# Design review: a nanobody against a Sphingomonadales attachment protein

The target is an attachment protein from Sphingomonadales, and the sequence used here may represent a single domain of it.

Target sequence: MKLPHNAHVAVVDGNRFMLLRNTGKPFEPTLEKVDQPELDPSNFSAGVRHQDDASQRSGATDLNELAHGAAVSEWLNAKAVSGDLKELMVMADPKTLGEMRRHYHSELERILVGEIDKTVTGEPLEKIAKVIAES

The binder is a nanobody (VHH) of 120 residues.

Starting sequence: QVQLQESGGGLVQPGGSLRLSCTASESNIDILMNGWYRQISGKERELVARIRSGDGKTDYSDSVKGRFTITRDNTKNTVYLQMNSLKRGDTAVYYCNAIFLRRGRLHDIWGQGTQVTVSS

A model of the two together, with the target as the first chain:
Amino acid sequence: MKLPHNAHVAVVDGNRFMLLRNTGKPFEPTLEKVDQPELDPSNFSAGVRHQDDASQRSGATDLNELAHGAAVSEWLNAKAVSGDLKELMVMADPKTLGEMRRHYHSELERILVGEIDKTVTGEPLEKIAKVIAES
Amino acid sequence: QVQLQESGGGLVQPGGSLRLSCTASESNIDILMNGWYRQISGKERELVARIRSGDGKTDYSDSVKGRFTITRDNTKNTVYLQMNSLKRGDTAVYYCNAIFLRRGRLHDIWGQGTQVTVSS
């Protein structure tokens, strides 16, 4: 998959977010980390009756992961709208990507150059670049 | 709640000019983009012009390039659309749009619309 020079890559899972930039060639990407602020997903934790349903082992974790995906999407939305991001690839596990897509602004959709539904948040940057090139 | 107030619509002859204005009700909001859209009777709402607050970059639809100019006055929290060389095909309801960030969420808000009618 082609990743334009200076395009950004959002690497996301249920609890992590890393923003990268391609400093290399479109078919031979070289990724570097970009500084970004920590997200606060508490603004996206809608009124859940935690006492009624919080007894389930995975229920609270799922809501936290959905809130994280929403927070990442809204951060990316703001950067697309402002013009701070101009070309973007998103890499996330299928569940996180599905939630993120529910929150995409049309300006974010306009700058998407690709999406990869793989969990790579724990991988070295060189392996992430290889996954992009071979997708 | 942030509200947008539009003004400047009306009846004008072909070849004439109008200036639309749109003011946000709060002065301390982080507006990322302003836009003007229009809805021609029987059609979907379409982009006319937009301006990004960060770098001032503008985008225009092909049908208005060279005739319309969008500008923003940050001191008045107001966006303008100068419409020159108006044509009958410019007749529409014009809507102001703002996209702002508050508490980590984007808010996309619209004015009520102002009628522009180009007729001889």
């Amino acid at each position: 998959m082609k990743l334009p020079h200076n395009a950004h890559v959002a690497v996301v899972d249920g609890n992590r977010f890393m923003l990268l930039r391609n400093t290399g060639k479109p078919f031979e990407p070289t990724l570097e980390k970009v500084d970004q602020p920590e997200l606060d997903p508490s603004n996206f934790s809608a009124g859940v009756r935690h006492q009624d349903d919080a007894s389930q082992r995975s229920g609270a974790t799922d809501l936290n992961e959905l809130a994280h995906g929403a927070a990442v999407s809204e951060w990316l939305n703001a950067k697309a709208v402002s013009g701070d991001l101009k070309e973007l690839m998103v890499m996330a596990d299928p569940k996180t990507l599905g939630e993120m897509r529910r929150h995409y602004h049309s300006e974010l959709e306009r700058i998407l150059v690709g999406e990869i539904d793989k969990t790579v948040t724990g991988e070295p940057l060189e392996k992430i670049a290889k996954v992009i090139a071979e997708s | 709640q942030v509200q947008l107030q539009e003004s400047g619509g009306g009846l004008v002859q072909p070849g004439g000019s109008l200036r639309l204005s749109c003011t946000a009700s709060e002065s301390n909001i982080d507006i990322l983009m302003n836009g003007w859209y229009r809805q021609i009777s029987g059609k979907e709402r379409e982009l006319v012009a937009r301006i990004r607050s960060g770098d001032g970059k503008t985008d225009y639809s092909d049908s208005v390039k060279g005739r319309f100019t969008i500008t923003r006055d940050n001191t008045k929290n107001t966006v303008y659309l100068q419409m020159n060389s108006l044509k009958r095909g410019d007749t529409a309801v014009y809507y102001c749009n703002a996209i702002f960030l508050r508490r980590g969420r984007l808010h996309d808000i619209w004015g009520q619309g102002t009628q522009v009618t180009v007729s001889s």

The site on the target includes the helical residues Glu74, Trp75, Asn77, Ala78, Ala80, Val81, Ser82, Glu107 and Arg110, along with the loop residues Asn43, Phe44, Gly83, Asp84 and His105. Numbering runs sequentially along each chain and follows no antibody scheme.

Each step makes one change to the incumbent, the best design so far. All structures and effects on binding described here are computed predictions, not measurements.

## Step 1: Gly104 to Arg

Changing Gly104 to Arg in the binder's CDR3 loop leaves the prediction about level, and the starting design remains the incumbent. The glycine only grazes the target's Asn43, Phe44 and Glu74. Arginine reaches toward the target's Glu38, Leu39 and Asp40 and stays near Glu74, but its contacts are just as faint. Acidic neighbours could suit a positive side chain, yet no salt bridge forms, which may be why nothing is gained.

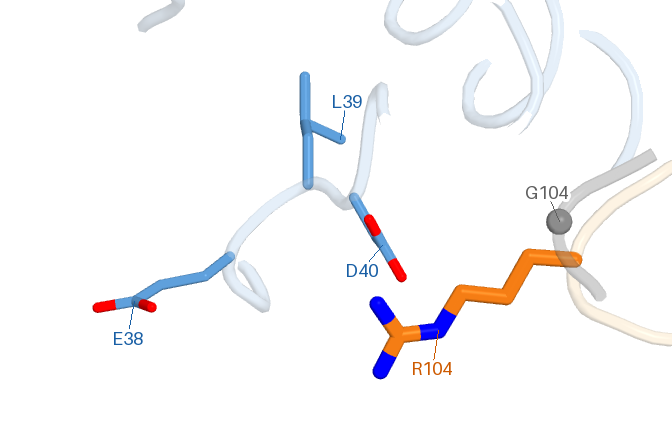
Gly104 to Arg, with the old residue in gray, the new one in orange and the target's Glu38, Leu39 and Asp40 in blue. Throughout, dashed lines are the polar contacts of just the one model drawn; the text follows the consensus of the predictions, so the two can differ.

## Step 2: Met33 to Ile

With Met33 changed to Ile in CDR1, the design comes out behind in the prediction, so methionine stays. Met33 rests against the target's Val81, whereas the isoleucine cannot be placed reliably. A flexible, unbranched chain may reach Val81 more easily than a shorter, branched one, but without a dependable structure that remains a guess.

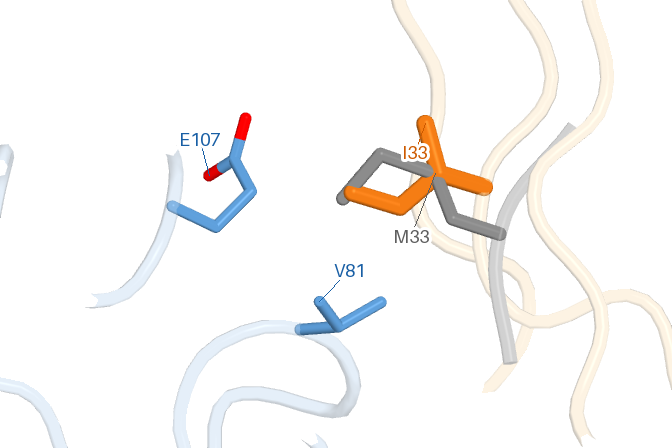
Met33 to Ile, shown with the target's Val81 and Glu107.

## Step 3: Leu101 to Phe

Leu101 to Phe, in CDR3, comes out ahead in the prediction and gives a new incumbent. Leucine packs against the target's Ala78 alone. Phenylalanine keeps that contact and extends it to Glu74 and Trp75, about a helical turn away. The small side chain of Ala78 probably leaves room for a broad ring to lie along the helix and bury more nonpolar surface.

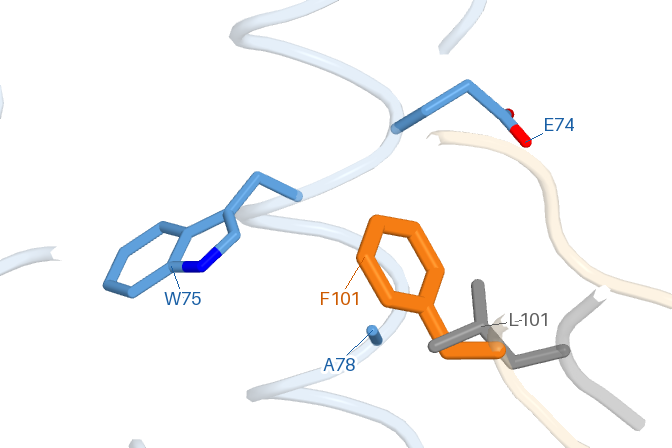
Leu101 to Phe, shown with the target's Glu74, Trp75 and Ala78.

## Step 4: Phe101 to His

At the same CDR3 position, Phe101 to His falls far behind in the prediction, and phenylalanine is retained. Histidine still meets the target's Ala78 but loses Glu74 and Trp75. Its ring is smaller and more polar, and it finds no hydrogen bond to repay the cost of leaving water. Taken with the leucine result, this suggests that the position needs both breadth and hydrophobicity.

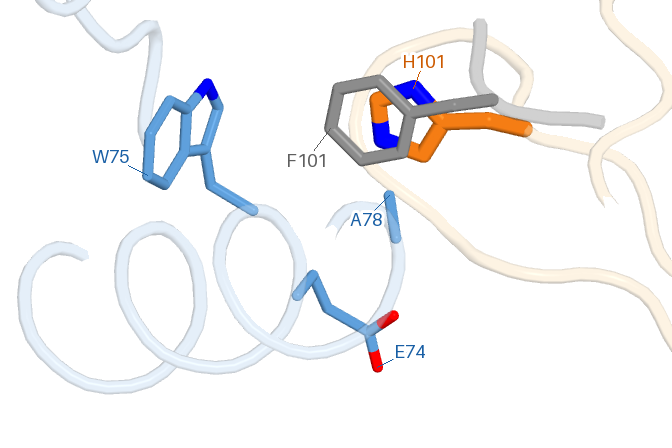
Phe101 to His, shown with the target's Glu74, Trp75 and Ala78.

## Step 5: Arg50 to Phe

The prediction puts Arg50 to Phe, in CDR2, behind the incumbent, and the change is dropped. Arginine forms a salt bridge with the target's Glu107, while phenylalanine makes no lasting contact with the target. The likely cost is the loss of that charge pair, with no packing gained in exchange.

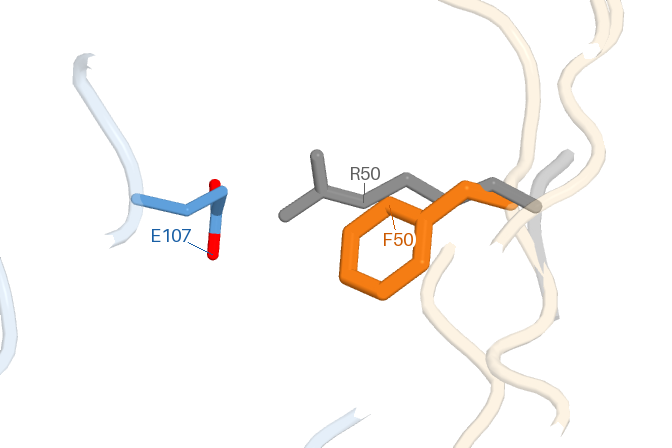
Arg50 to Phe, shown with the target's Glu107.

## Step 6: Gly54 to Ala

Changing Gly54 to Ala in CDR2 moves the design ahead in the prediction, and alanine is carried forward. Both residues merely brush the target's Ser82, so the local contact does not explain the gain.

Elsewhere, the binder's Leu106 gains packing against the target's Val81, and the binder's Asp108 gains a hydrogen bond to the target's His105. The binder's Arg52 is no longer close to the target's positively charged Lys86 and Arg110, although the binder's Leu32 loses its contact with Ser82. Alanine restricts the backbone more than glycine does and may shift how the loops sit, easing some charge repulsion.

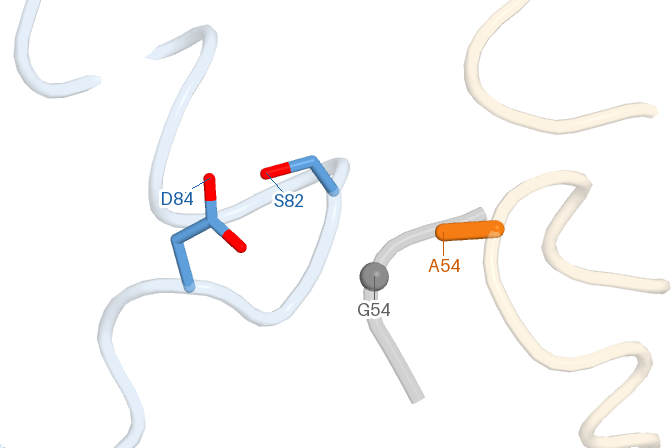
Gly54 to Ala, shown with the target's Ser82 and Asp84.

## Step 7: Ile99 to Phe

Ile99 to Phe, in CDR3, comes out far behind in the prediction and is not kept. Isoleucine sits against the target's Val81, and phenylalanine touches both Val81 and His105. However, the binder's Asp108 loses its hydrogen bond to His105, and the binder's Arg52 is again near the like charge of the target's Lys86. In this incumbent, the larger ring seems to disturb more than its added packing is worth.

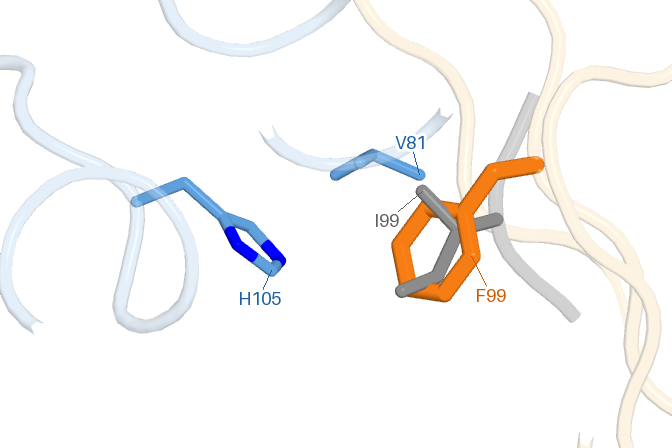
Ile99 to Phe, shown with the target's Val81 and His105.

## Step 8: Asp108 to His

Changing Asp108 to His in CDR3 leaves the design far behind in the prediction, so aspartate stays. The hydrogen bond to the target's His105 gives way to a glancing contact. The binder's Leu106 also loses the target's Val81, while the binder's Arg105 gains packing against the target's Asn43. A compact, negative carboxylate is plausibly a better neighbour for His105 than another histidine ring, though the lost bond may be only part of the cost.

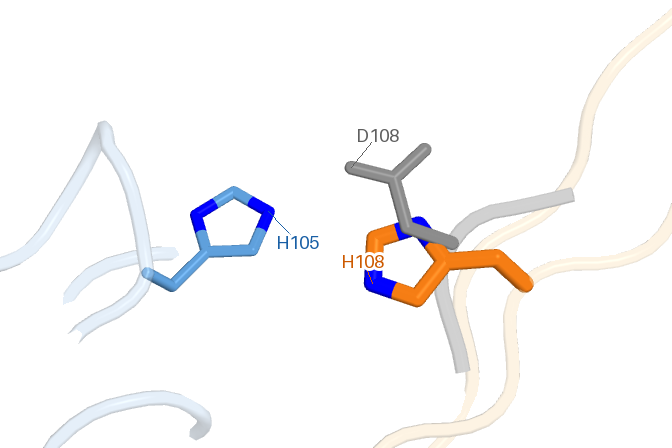
Asp108 to His, shown with the target's His105.

## Step 9: Ile99 to Thr

With Ile99 changed to Thr in CDR3, the design comes out behind in the prediction, and the incumbent stands. Threonine preserves the contact with the target's Val81, but the binder's Leu106 no longer packs there. Threonine is branched like isoleucine but is smaller and carries a hydroxyl, so it probably gives the valine poorer hydrophobic cover.

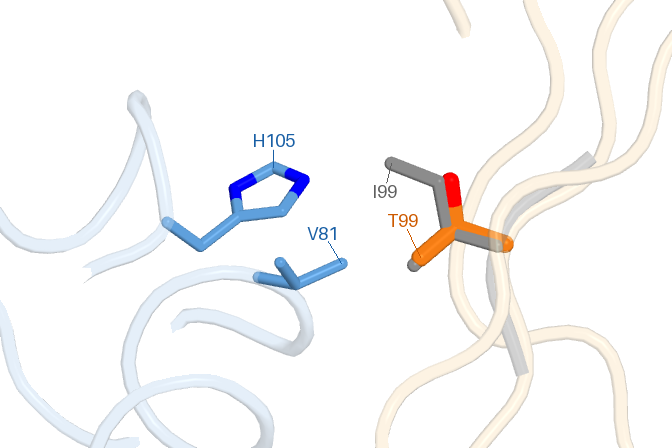
Ile99 to Thr, shown with the target's Val81 and His105.

## Step 10: Asp55 to Gly

Asp55 to Gly, in CDR2, comes out ahead in the prediction and joins Phe101 and Ala54 in the incumbent. Neither residue has a stable contact with the target, so the effect appears indirect.

The binder's Arg52 gains a hydrogen bond to the backbone of the target's Val81 and a salt bridge with its Glu107, while leaving its Gly83. The binder's Leu32 regains the target's Ser82. In CDR3, Leu106 loses the target's Val81, and Asp108 loses its bond to the target's His105. Glycine's flexibility, or the removal of a negative charge near Arg52, may free that arginine to engage the target, apparently outweighing the losses.

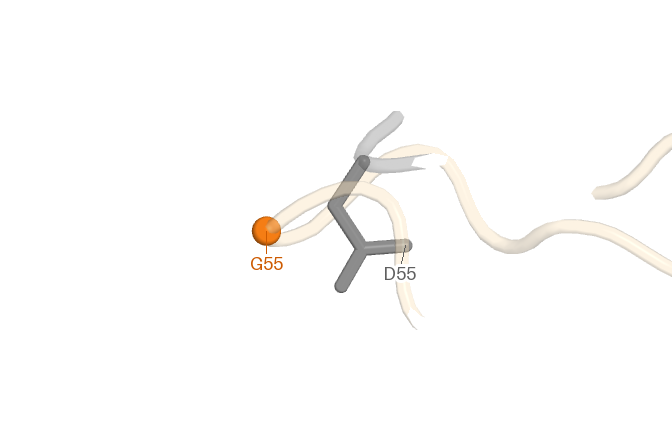
Asp55 to Gly, with no target residue near enough to be drawn.

## Step 11: Arg103 to Gly

The prediction hardly moves when Arg103 changes to Gly in CDR3, and the incumbent keeps arginine. Both residues form a hydrogen bond to the target's Asn43 through their own backbone. That bond needs no side chain, which likely explains why so large a one can be removed.

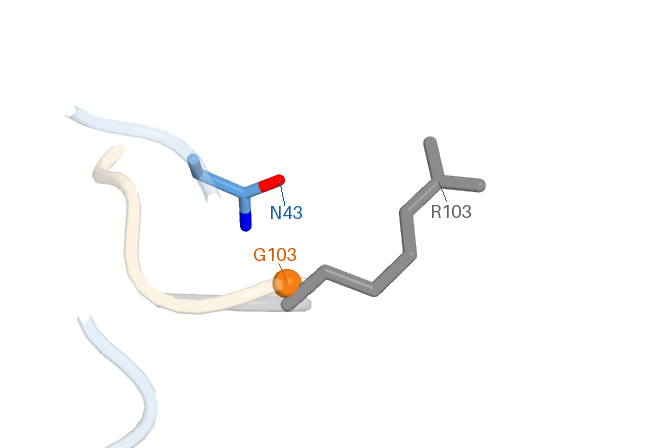
Arg103 to Gly, shown with the target's Asn43.

## Step 12: Ile99 to Phe, with Gly55 present

Made on the incumbent that now carries Gly55, Ile99 to Phe in CDR3 comes out about even in the prediction, and isoleucine stays. The ring again adds the target's His105 to the contact with Val81, while the binder's Leu32 loses Val81.

In step 7, this change cost the hydrogen bond from the binder's Asp108 to His105. The present incumbent already lacks that bond, which may be one reason the large penalty disappears. A change can fare very differently in designs only one residue apart.

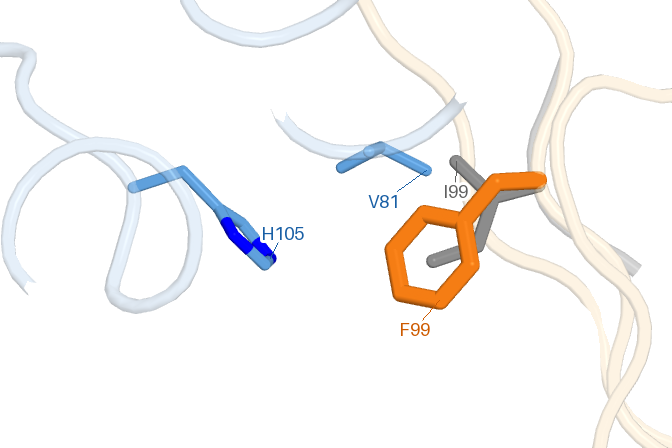
Ile99 to Phe, shown with Val81 and His105 of the target.

## Step 13: Ser53 to Thr

Ser53 to Thr, in CDR2, lands behind the incumbent in the prediction and is set aside. Serine lightly touches the target's Ser82, and threonine holds no consistent contact. The neighbouring binder residue, Ala54, loses the backbone-to-backbone hydrogen bond that it now makes with Ser82, along with its packing against the target's Gly83. The binder's Leu32 also loses Ser82.

In return, the binder's Arg52 meets Gly83 and its Asp108 bonds to the target's His105 again, but these gains fall short. The extra methyl group probably nudges CDR2 out of its close fit at the end of the target helix.

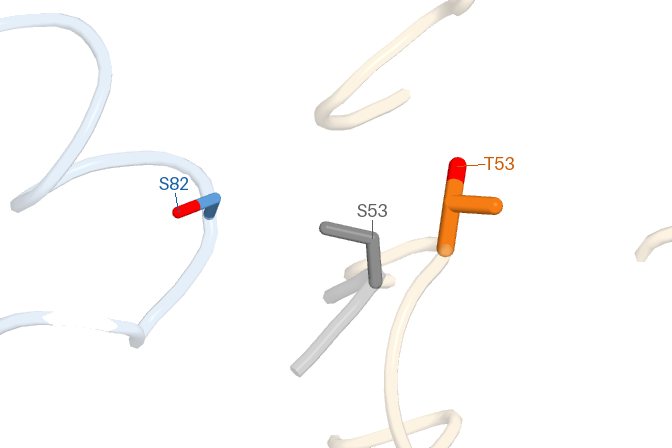
Ser53 to Thr, shown with the target's Ser82.

## Step 14: Ile31 to Asn

Changing Ile31 to Asn in CDR1 brings the design out neither ahead nor behind in the prediction, so the incumbent is unchanged. Neither side chain settles against the target, which fits the tolerance for a swap from hydrophobic to polar.

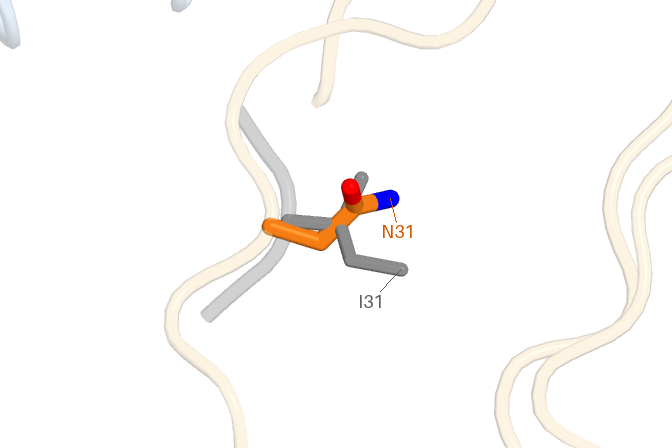
Ile31 to Asn, with no target residue close enough to appear.

## Step 15: Leu106 to Arg

Leu106 to Arg, in CDR3, comes out behind in the prediction and is not adopted. Leucine lies against the target's Asn77, Ala78 and His105. With arginine, the binder is modelled in a different pose. Arg106 forms hydrogen bonds to the backbone of the target's Glu109 and Leu112, and it both packs against the target's Val113 and bonds to it backbone to backbone. A long, charged side chain presumably fits poorly where leucine sat, and the new bonds belong to a less favored arrangement.

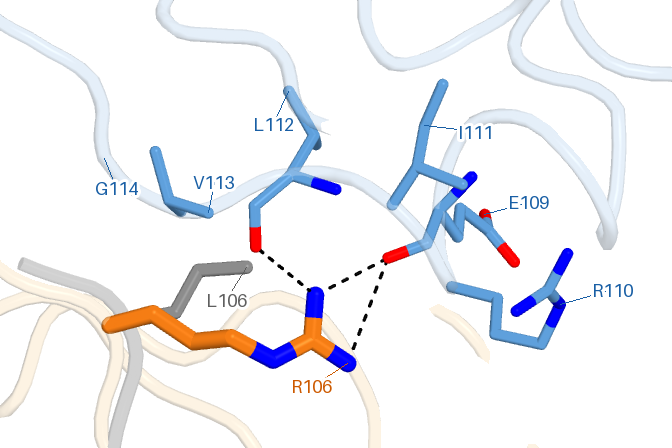
Leu106 to Arg, with the old binder laid onto the new pose and the target's Glu109 through Gly114 drawn.

## Step 16: Leu106 to Phe

The prediction places Leu106 to Phe, in CDR3, far behind, and leucine remains. Phenylalanine keeps the contacts with the target's Asn77, Ala78 and His105, adds Val81, and makes a backbone hydrogen bond to the target's Glu74. These contacts do not account for the drop. The rigid ring might crowd a space that leucine already fills well.

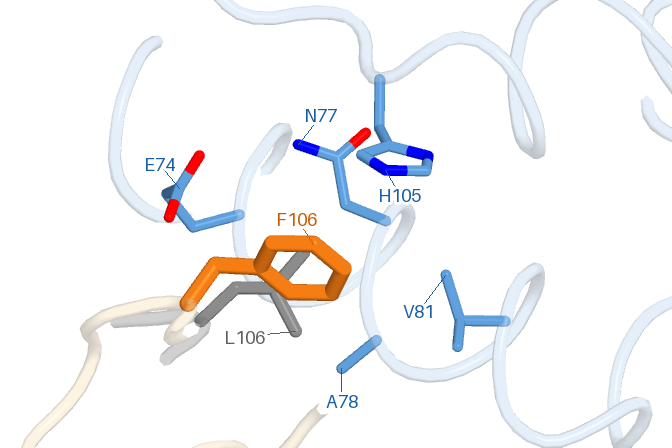
Leu106 to Phe, shown with the target's Glu74, Asn77, Ala78, Val81 and His105.

## The design with Gly54 to Ala, Asp55 to Gly and Leu101 to Phe

The best design overall is the incumbent from step 10. It comes out far ahead of the start in the prediction, and its interface is modelled with confidence.

Final sequence: QVQLQESGGGLVQPGGSLRLSCTASESNIDILMNGWYRQISGKERELVARIRSAGGKTDYSDSVKGRFTITRDNTKNTVYLQMNSLKRGDTAVYYCNAIFFRRGRLHDIWGQGTQVTVSS

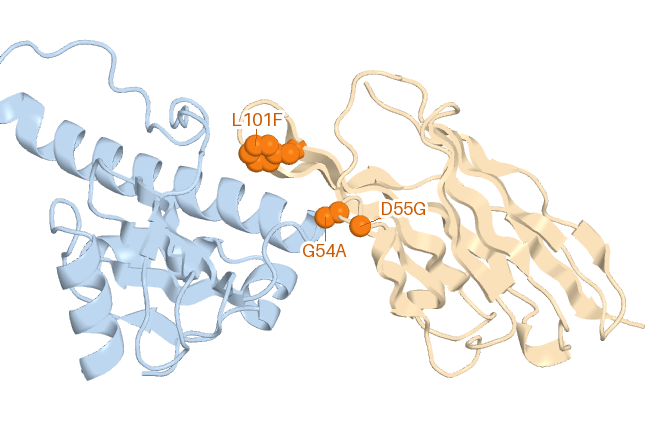
The whole final complex, with the target in pale blue, the binder in pale orange and the side chains that differ from the start as orange spheres.

## What this target wants from a binder

The predictions favor hydrophobic cover over the target's Ala78 and Val81, supplied by the binder's Leu32, Met33, Ile99, Phe101 and Leu106. Among the residues tried, position 101 does best with a broad nonpolar ring, 106 with leucine and 33 with methionine. Nothing tried at 99 improves on isoleucine.

Around this patch, the favored design pairs the binder's Arg50 and Arg52 with the target's Glu107. Small residues follow in CDR2, with Ser53, Ala54 and Gly55 apparently letting the loop fit against the target's Ser82 to Asp84. In CDR3, Arg105 bonds to the backbone of the target's Asn43 and rests on its Phe44, while position 103 seems to need only its backbone. Binder positions 31 and 104 each tolerate the change tried.

The predictions argue against histidine at binder positions 101 and 108, isoleucine at 33, phenylalanine at 50, threonine at 53 and 99, and arginine or phenylalanine at 106. Phenylalanine at 99 is neutral at best. They favor a side chain that suits its space and its neighbours over one that simply touches more of the target.